Mutations in an antibody Fv modelled against a winged helix-turn-helix protein

Target, a winged helix-turn-helix domain-containing protein from Paenibacillus macerans: MKNDLPCALSHSEILLLTRLTENLGHIVRYNELLSVLFTEISVSDLQVYISRLRKKIEENPRKPKYLISIKGIGYMLMANRK

Starting Fv: VH: QVQLQQSGAELVRPGTSVKISCKASGYIETFLGMGWVKQRPGHGLEWIGDINDEIDKINYNEKFKGKATLTADTSSSTAYMQLSSLTSEDSAVYFCATKRDGKMYWGQGTTLTVSS VL: DIQMTQSSSSFSVSLGDRTTITCKASEDISVILAWFQQKPGNAPRLLISGSSRLQTGVPSRFSGSGSGKDYTLSITSLQTEDVATYYCQQYRKSPRTFGGGTKLEIK

Modelled complex:
Amino acid sequence: MKNDLPCALSHSEILLLTRLTENLGHIVRYNELLSVLFTEISVSDLQVYISRLRKKIEENPRKPKYLISIKGIGYMLMANRK
Amino acid sequence: QVQLQQSGAELVRPGTSVKISCKASGYIETFLGMGWVKQRPGHGLEWIGDINDEIDKINYNEKFKGKATLTADTSSSTAYMQLSSLTSEDSAVYFCATKRDGKMYWGQGTTLTVSS
Amino acid sequence: DIQMTQSSSSFSVSLGDRTTITCKASEDISVILAWFQQKPGNAPRLLISGSSRLQTGVPSRFSGSGSGKDYTLSITSLQTEDVATYYCQQYRKSPRTFGGGTKLEIK
Repeated sequence: MKNDLPCALSHSEILLLTRLTENLGHIVRYNELLSVLFTEISVSDLQVYISRLRKKIEENPRKPKYLISIKGIGYMLMANRK
Repeated sequence: QVQLQQSGAELVRPGTSVKISCKASGYIETFLGMGWVKQRPGHGLEWIGDINDEIDKINYNEKFKGKATLTADTSSSTAYMQLSSLTSEDSAVYFCATKRDGKMYWGQGTTLTVSS
Repeated sequence: DIQMTQSSSSFSVSLGDRTTITCKASEDISVILAWFQQKPGNAPRLLISGSSRLQTGVPSRFSGSGSGKDYTLSITSLQTEDVATYYCQQYRKSPRTFGGGTKLEIK
């Protein structure tokens, strides 16, 4: 989880991040992530939301450390190590 | 509860354009996402495209690029679909649809008849 | 675009029987598939999302399964109200695409 969250999250970004945080360290499948959103979207559209989240929580969005893609399956939010 | 009200039936001449509206009402808090479906007798359902104002994204089925134009007015909770260069193959019932709180809502359908 | 194929356009089925409707995707859609029911004169109704997640208010005699490219809708103990056309739809990639539909009729 990013310690410095410098910008506001959109409504859908909050819903997605909440579900990912509830399952910290575990894969959340595409189907489950789509179920929290209230608009007509596809997995391809989900990628836009994930990209926007990464820009807000990752030091380098192109090399994410926290919000990890599990190709073909879903996404996972990683906890920090002590 | 969400309700989708579409504009009324249209009878138009070939070569013209038509704009079908879909107004969302009920409990709507943030933004308007809307999908559009075409159904001709004997041809099943075709997804025309969808618009999502939250992410500024419009997706078109390749078959409908150049035929359909999707827009939305978030302040009035209304989505629009314009169909251009109408032919008899555009005669169909058109539905709008959206998803809210895990439930899918549909408009009542708009019948378009393109007659020579 | 991902193409969805429903190989059977219609079935005649007896009341109380079990039936299955199949749907095949042109590429792996990773269970990102919906099933719709439509009766004449009505808008479609979402039955199942995510291949197997039954929507609220849909009878438990409906179920879905499948993976990869191959998916199945099952109806056990067919009722008269189940006479309809059934469509699969993938939403793995934009744009969403429907199968051609399978019409159930009573013998």

The site comprised helical residues, including Ser12, Tyr30, Asn31 and the stretch from Val43 to Arg52, and the loop from Phe38 to Ser42. Antibody residues are labelled heavy or light and numbered sequentially along each chain; unlabelled residues belong to the target. All structures and outcomes came from computation, and none was measured. Each candidate was made from the running best and compared with it.

(1) Heavy Leu32→Lys + heavy Gly102→Arg changed positions in CDR-H1 and CDR-H3 that had no steady target contact. The candidate was predicted to bind better and became the running best. Heavy Lys32 only grazed His11, and heavy Arg102 brushed Ser35, Val36 and Phe38. Elsewhere, light Gly50 and light Arg53 gained hydrogen bonds to Asn31 and light Arg92 met Tyr30, while light Arg96 lost its bond to the Ile41 backbone. The benefit may therefore have been indirect.

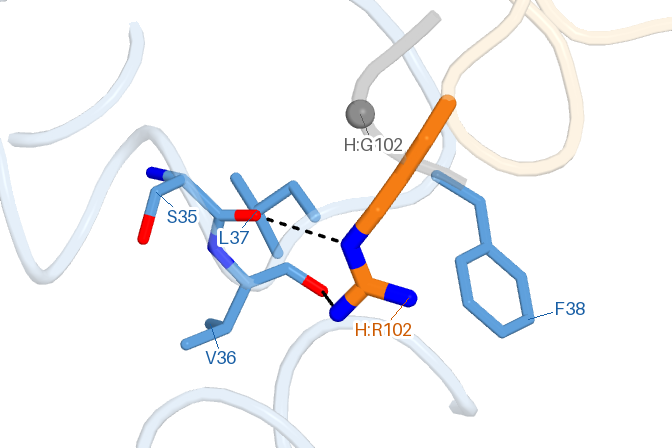
Heavy Gly102→Arg near Ser35, Val36, Leu37 and Phe38, with the old residue gray, the new one orange and the target blue. The close-ups each come from a single predicted structure, whose polar contacts are dashed; the description keeps to bonds found in a majority of the models.

(2) Heavy Lys57→Arg + light Val31→Ala replaced a CDR-H2 lysine that hydrogen-bonded to Ser44 and formed a salt bridge with Asp45, and a CDR-L1 valine resting against Asn31. Predicted binding was stronger, and both were carried forward. Heavy Arg57 kept the salt bridge, bonded to the Ser44 backbone and reached Val48, while light Ala31 bonded to Asn31 through its backbone. Either arginine's broader charged group or a closer approach by alanine could have helped.

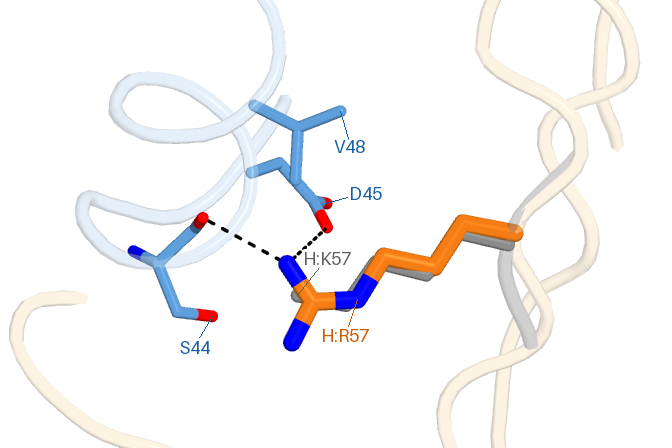
Heavy Lys57→Arg beside Ser44, Asp45 and Val48.

(3) Light Arg53→Ser + light Arg92→Val removed a CDR-L2 arginine that bonded to Asn31 and touched Ser35, and a CDR-L3 arginine lying against Tyr30 and Val43. The result was a large predicted loss, and the pair was discarded. Light Ser53 had no steady contact, and light Val92 retained only Val43. Both were probably too short to span the same gaps.

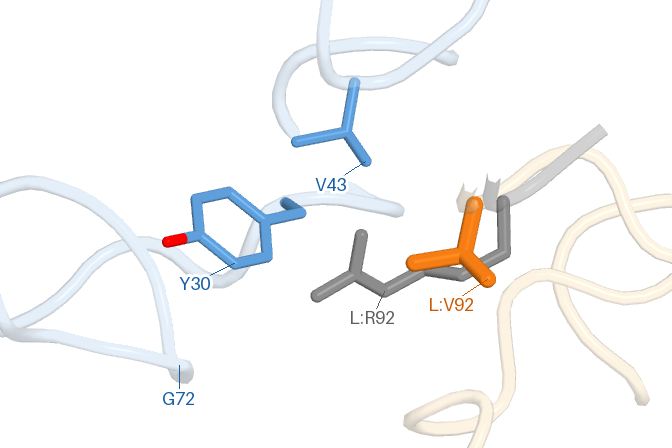
Light Arg92→Val with Tyr30, Val43 and Gly72.

(4) Heavy Asp50→Tyr + heavy Lys99→Tyr replaced a CDR-H2 aspartate close to the like-charged Asp45, and a CDR-H3 lysine that touched Thr39 and formed a salt bridge with Glu40. This candidate was predicted to bind far worse and was dropped. Heavy Tyr50 hardly reached Glu40, and heavy Tyr99 lay against Phe38 instead. Any relief of repulsion was apparently outweighed by the added bulk or the lost polar contact with Glu40.

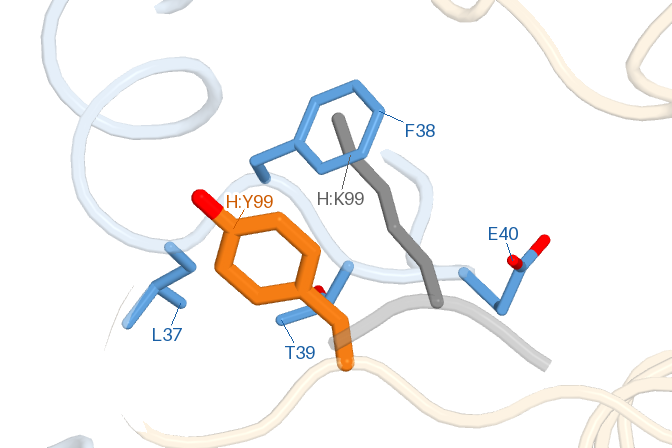
Heavy Lys99→Tyr beside Leu37, Phe38, Thr39 and Glu40.

(5) Heavy Glu54→Asp shortened a CDR-H2 side chain that hydrogen-bonded to Ser12 and Tyr49. Predicted binding was essentially unchanged, so the running best stood. Heavy Asp54 lost a bond to the Ser12 backbone but still bonded to both side chains, suggesting that either carboxylate could serve.

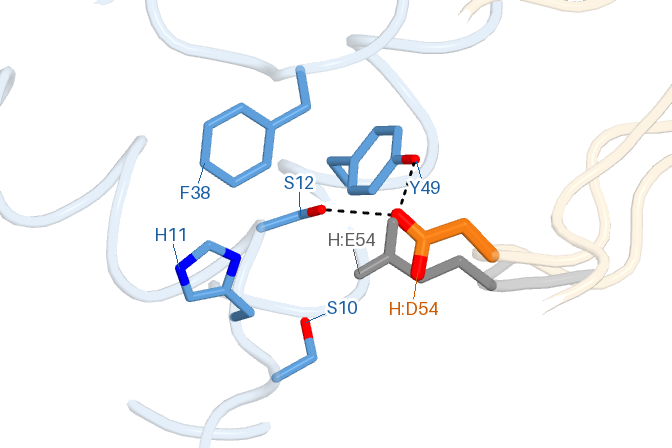
Heavy Glu54→Asp among Ser10, His11, Ser12, Phe38 and Tyr49.

(6) Heavy Asn52→Tyr + light Tyr91→His altered the CDR-H2 asparagine bonded to Tyr49 and the CDR-L3 tyrosine bonded to Glu40. A predicted loss followed, and neither was kept. Heavy Tyr52 bonded to the Glu40 backbone and touched Ile41 and Asp45; light His91 stayed against Glu40 but bonded to the Ile41 backbone. These new contacts seemingly did not make up for the original hydrogen bonds.

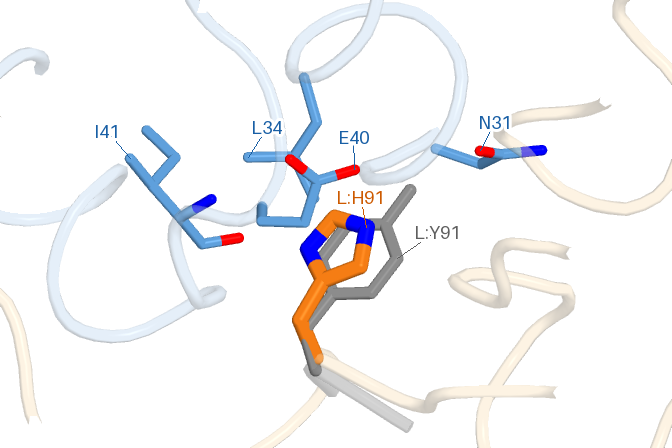
Light Tyr91→His with Asn31, Leu34, Glu40 and Ile41.

(7) Heavy Arg100→Tyr + light Arg53→Gln replaced a CDR-H3 arginine that skimmed Phe38 and Thr39, and the light-chain arginine bonded to Asn31. The candidate was predicted to bind worse and was set aside. Heavy Tyr100 settled against Phe38, and light Gln53 bonded to Ser35 instead of Asn31. As in candidate 3, the link from light position 53 to Asn31 and the light Tyr91 bond to Glu40 both disappeared, a plausible shared cause.

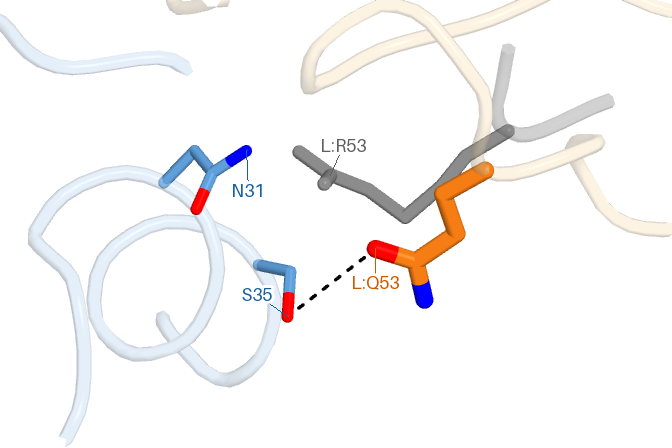
Light Arg53→Gln beside Asn31 and Ser35.

(8) Light Ser30→Gln lengthened a CDR-L1 residue in only faint contact with Asn31. This single mutation gave a predicted gain and joined the running best. Light Gln30 hydrogen-bonded to the backbone of Gly72, which its longer amide side chain presumably brought within reach.

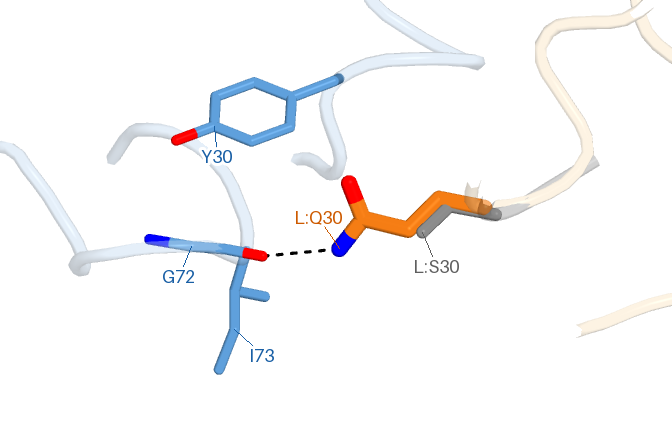
Light Ser30→Gln near Tyr30, Gly72 and Ile73.

(9) Light Ser94→Leu changed a CDR-L3 serine that by then only brushed Ser44. Predicted binding was stronger, and the leucine was retained. It rested against Ser42, probably covering more of the loop than the small polar serine had.

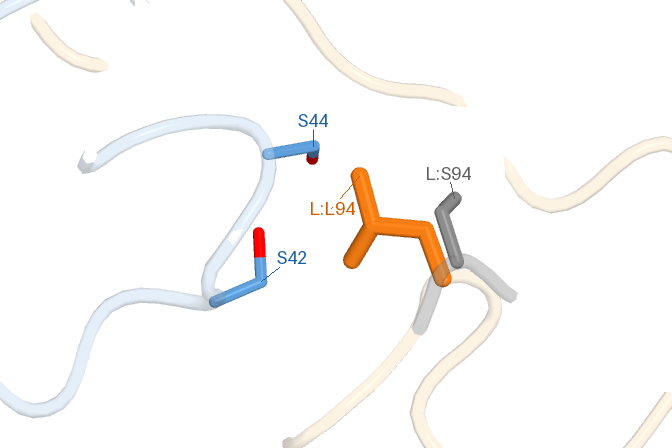
Light Ser94→Leu beside Ser42 and Ser44.

(10) Heavy Arg102→Leu + light Gln30→His replaced an arginine that now bonded to the Ser35 backbone and touched Phe38, and the glutamine bonded to Gly72. Predicted binding was much weaker, and both were rejected. Neither replacement made more than glancing contact, and light Arg92 lost a backbone hydrogen bond with Val43. Given candidate 8, losing the Gly72 bond likely contributed, though the two mutations were not separated.

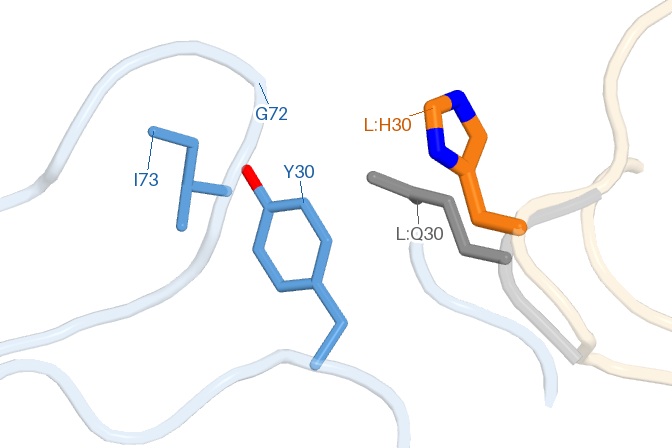
Light Gln30→His near Tyr30, Gly72 and Ile73.

(11) Heavy Ile55→Phe + light Gly50→Ala enlarged a CDR-H2 isoleucine nestled among Asp45, Val48, Tyr49 and Arg52, and a CDR-L2 glycine whose backbone bonded to Asn31. The candidate was predicted to bind far worse and was abandoned. The complex could not be modelled reliably, so no new contacts could be assigned. Crowding at either position was a possible cause.

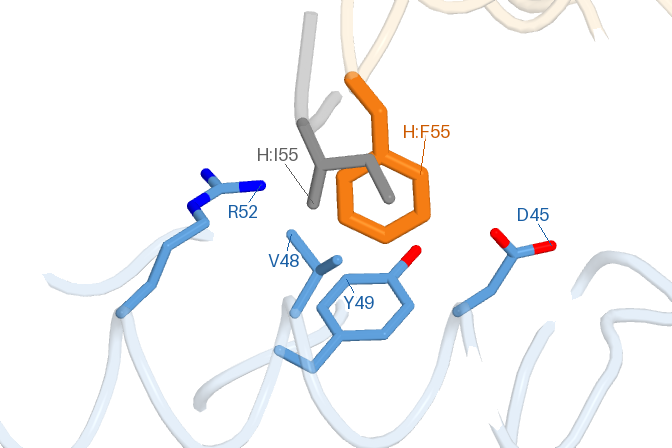
Heavy Ile55→Phe with Asp45, Val48, Tyr49 and Arg52.

(12) Heavy Ile58→Thr + heavy Lys99→Ser changed a CDR-H2 residue with no steady contact, and the lysine that lay along Phe38 and Thr39 and paired with Glu40. Predicted binding stayed about the same, and the running best was unchanged. Heavy Thr58 remained clear of the target, while heavy Ser99 touched Thr39 and hydrogen-bonded to Glu40. Together with candidate 4, this suggested that a polar contact with Glu40 could suffice without the charge.

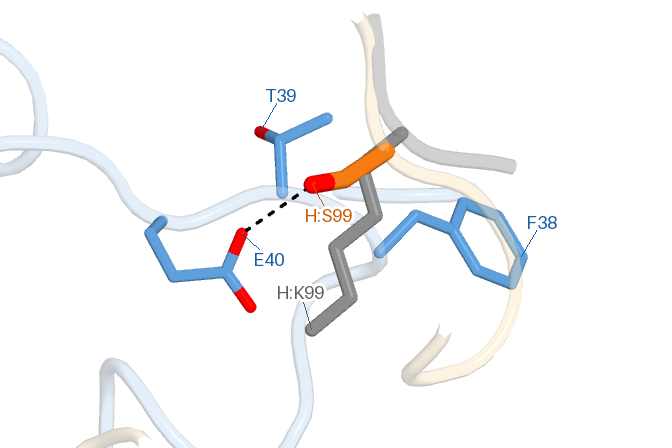
Heavy Lys99→Ser beside Phe38, Thr39 and Glu40.

(13) Heavy Gly33→Tyr + heavy Glu54→Asp added a ring at a CDR-H1 position lacking steady contact and again shortened the glutamate bonded to Ser12 and Tyr49. The pair was predicted to bind better and became the running best. Heavy Tyr33 lay against Phe38 and Thr39, heavy Asp54 kept its bonds, and both heavy Asp54 and heavy Lys32 now touched Phe38. Because the aspartate alone had been neutral on an earlier background, the tyrosine was the likelier source, probably by filling space beside Phe38.

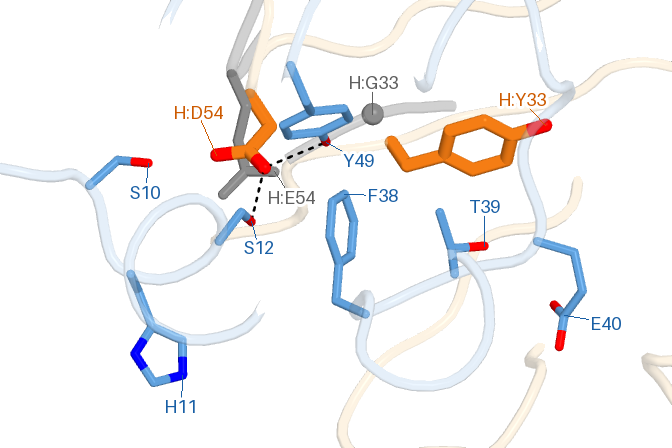
Heavy Gly33→Tyr + heavy Glu54→Asp with Ser10, His11, Ser12, Phe38, Thr39, Glu40 and Tyr49.

(14) Heavy Asp54→Phe + light Tyr91→Phe removed the carboxylate bonded to Ser12 and Tyr49, and the hydroxyl of a ring lying against Glu40 and Ile41. A large predicted loss resulted, and neither was adopted. Heavy Phe54 still touched Tyr49 but could not make those hydrogen bonds, and light Phe91 retained only Glu40. Heavy Lys32, heavy Tyr33 and heavy position 54 all lost Phe38, although heavy Lys99 gained it. The missing polar bonds and disturbed packing probably both mattered.

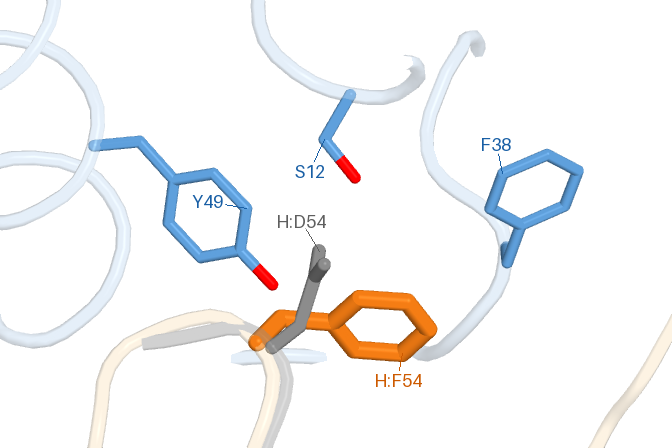
Heavy Asp54→Phe among Ser12, Phe38 and Tyr49.

(15) Heavy Arg102→Asn + light Leu94→Pro replaced an arginine that no longer had a steady contact, and the leucine against Ser42. Predicted binding was comparable, so the running best was kept. Heavy Asn102 also made no steady contact, and light Pro94 touched Ser42 and Ser44. Either nonpolar residue seemed able to cover Ser42, and the arginine appeared dispensable by this stage.

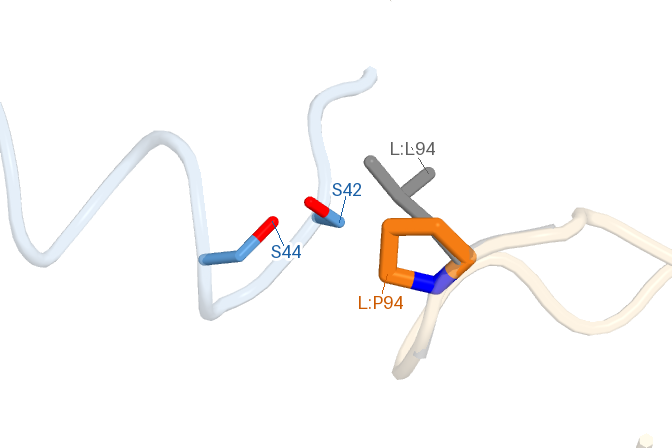
Light Leu94→Pro beside Ser42 and Ser44.

Candidate 13 was the best overall, with a confidently modelled interface and far stronger predicted binding than the starting Fv. It carried heavy Lys32, Tyr33, Asp54, Arg57 and Arg102, and light Gln30, Ala31 and Leu94.

Final Fv: VH: QVQLQQSGAELVRPGTSVKISCKASGYIETFKYMGWVKQRPGHGLEWIGDINDDIDRINYNEKFKGKATLTADTSSSTAYMQLSSLTSEDSAVYFCATKRDRKMYWGQGTTLTVSS VL: DIQMTQSSSSFSVSLGDRTTITCKASEDIQAILAWFQQKPGNAPRLLISGSSRLQTGVPSRFSGSGSGKDYTLSITSLQTEDVATYYCQQYRKLPRTFGGGTKLEIK

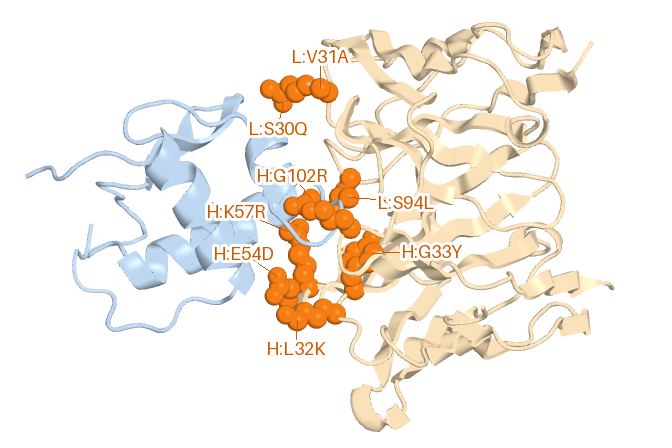
The final complex, with the target pale blue, the Fv pale orange and side chains differing from the start as orange spheres.

On the heavy chain, the predictions favored a carboxylate at position 54 for Ser12 and Tyr49, Asn52 bonded to Tyr49, and Ile55 against the helix bearing Val48. They also favored Arg57 opposite Asp45, Tyr33 against Phe38, and lysine or serine at 99 for Glu40. On the light chain, they favored Gln30 reaching the Gly72 backbone and a nonpolar residue at 94 over Ser42, the two improvements shown by single mutations. Ala31, Gly50 and Arg53 of that chain surrounded Asn31, while its Tyr91 and Arg92 met Glu40 and Val43, respectively. The predictions argued against shortening light Arg53 or light Arg92, enlarging heavy Ile55 or light Gly50, and trading polar contacts at heavy 52, 54 or 99 for aromatic bulk, although each of these warnings rested on paired mutations.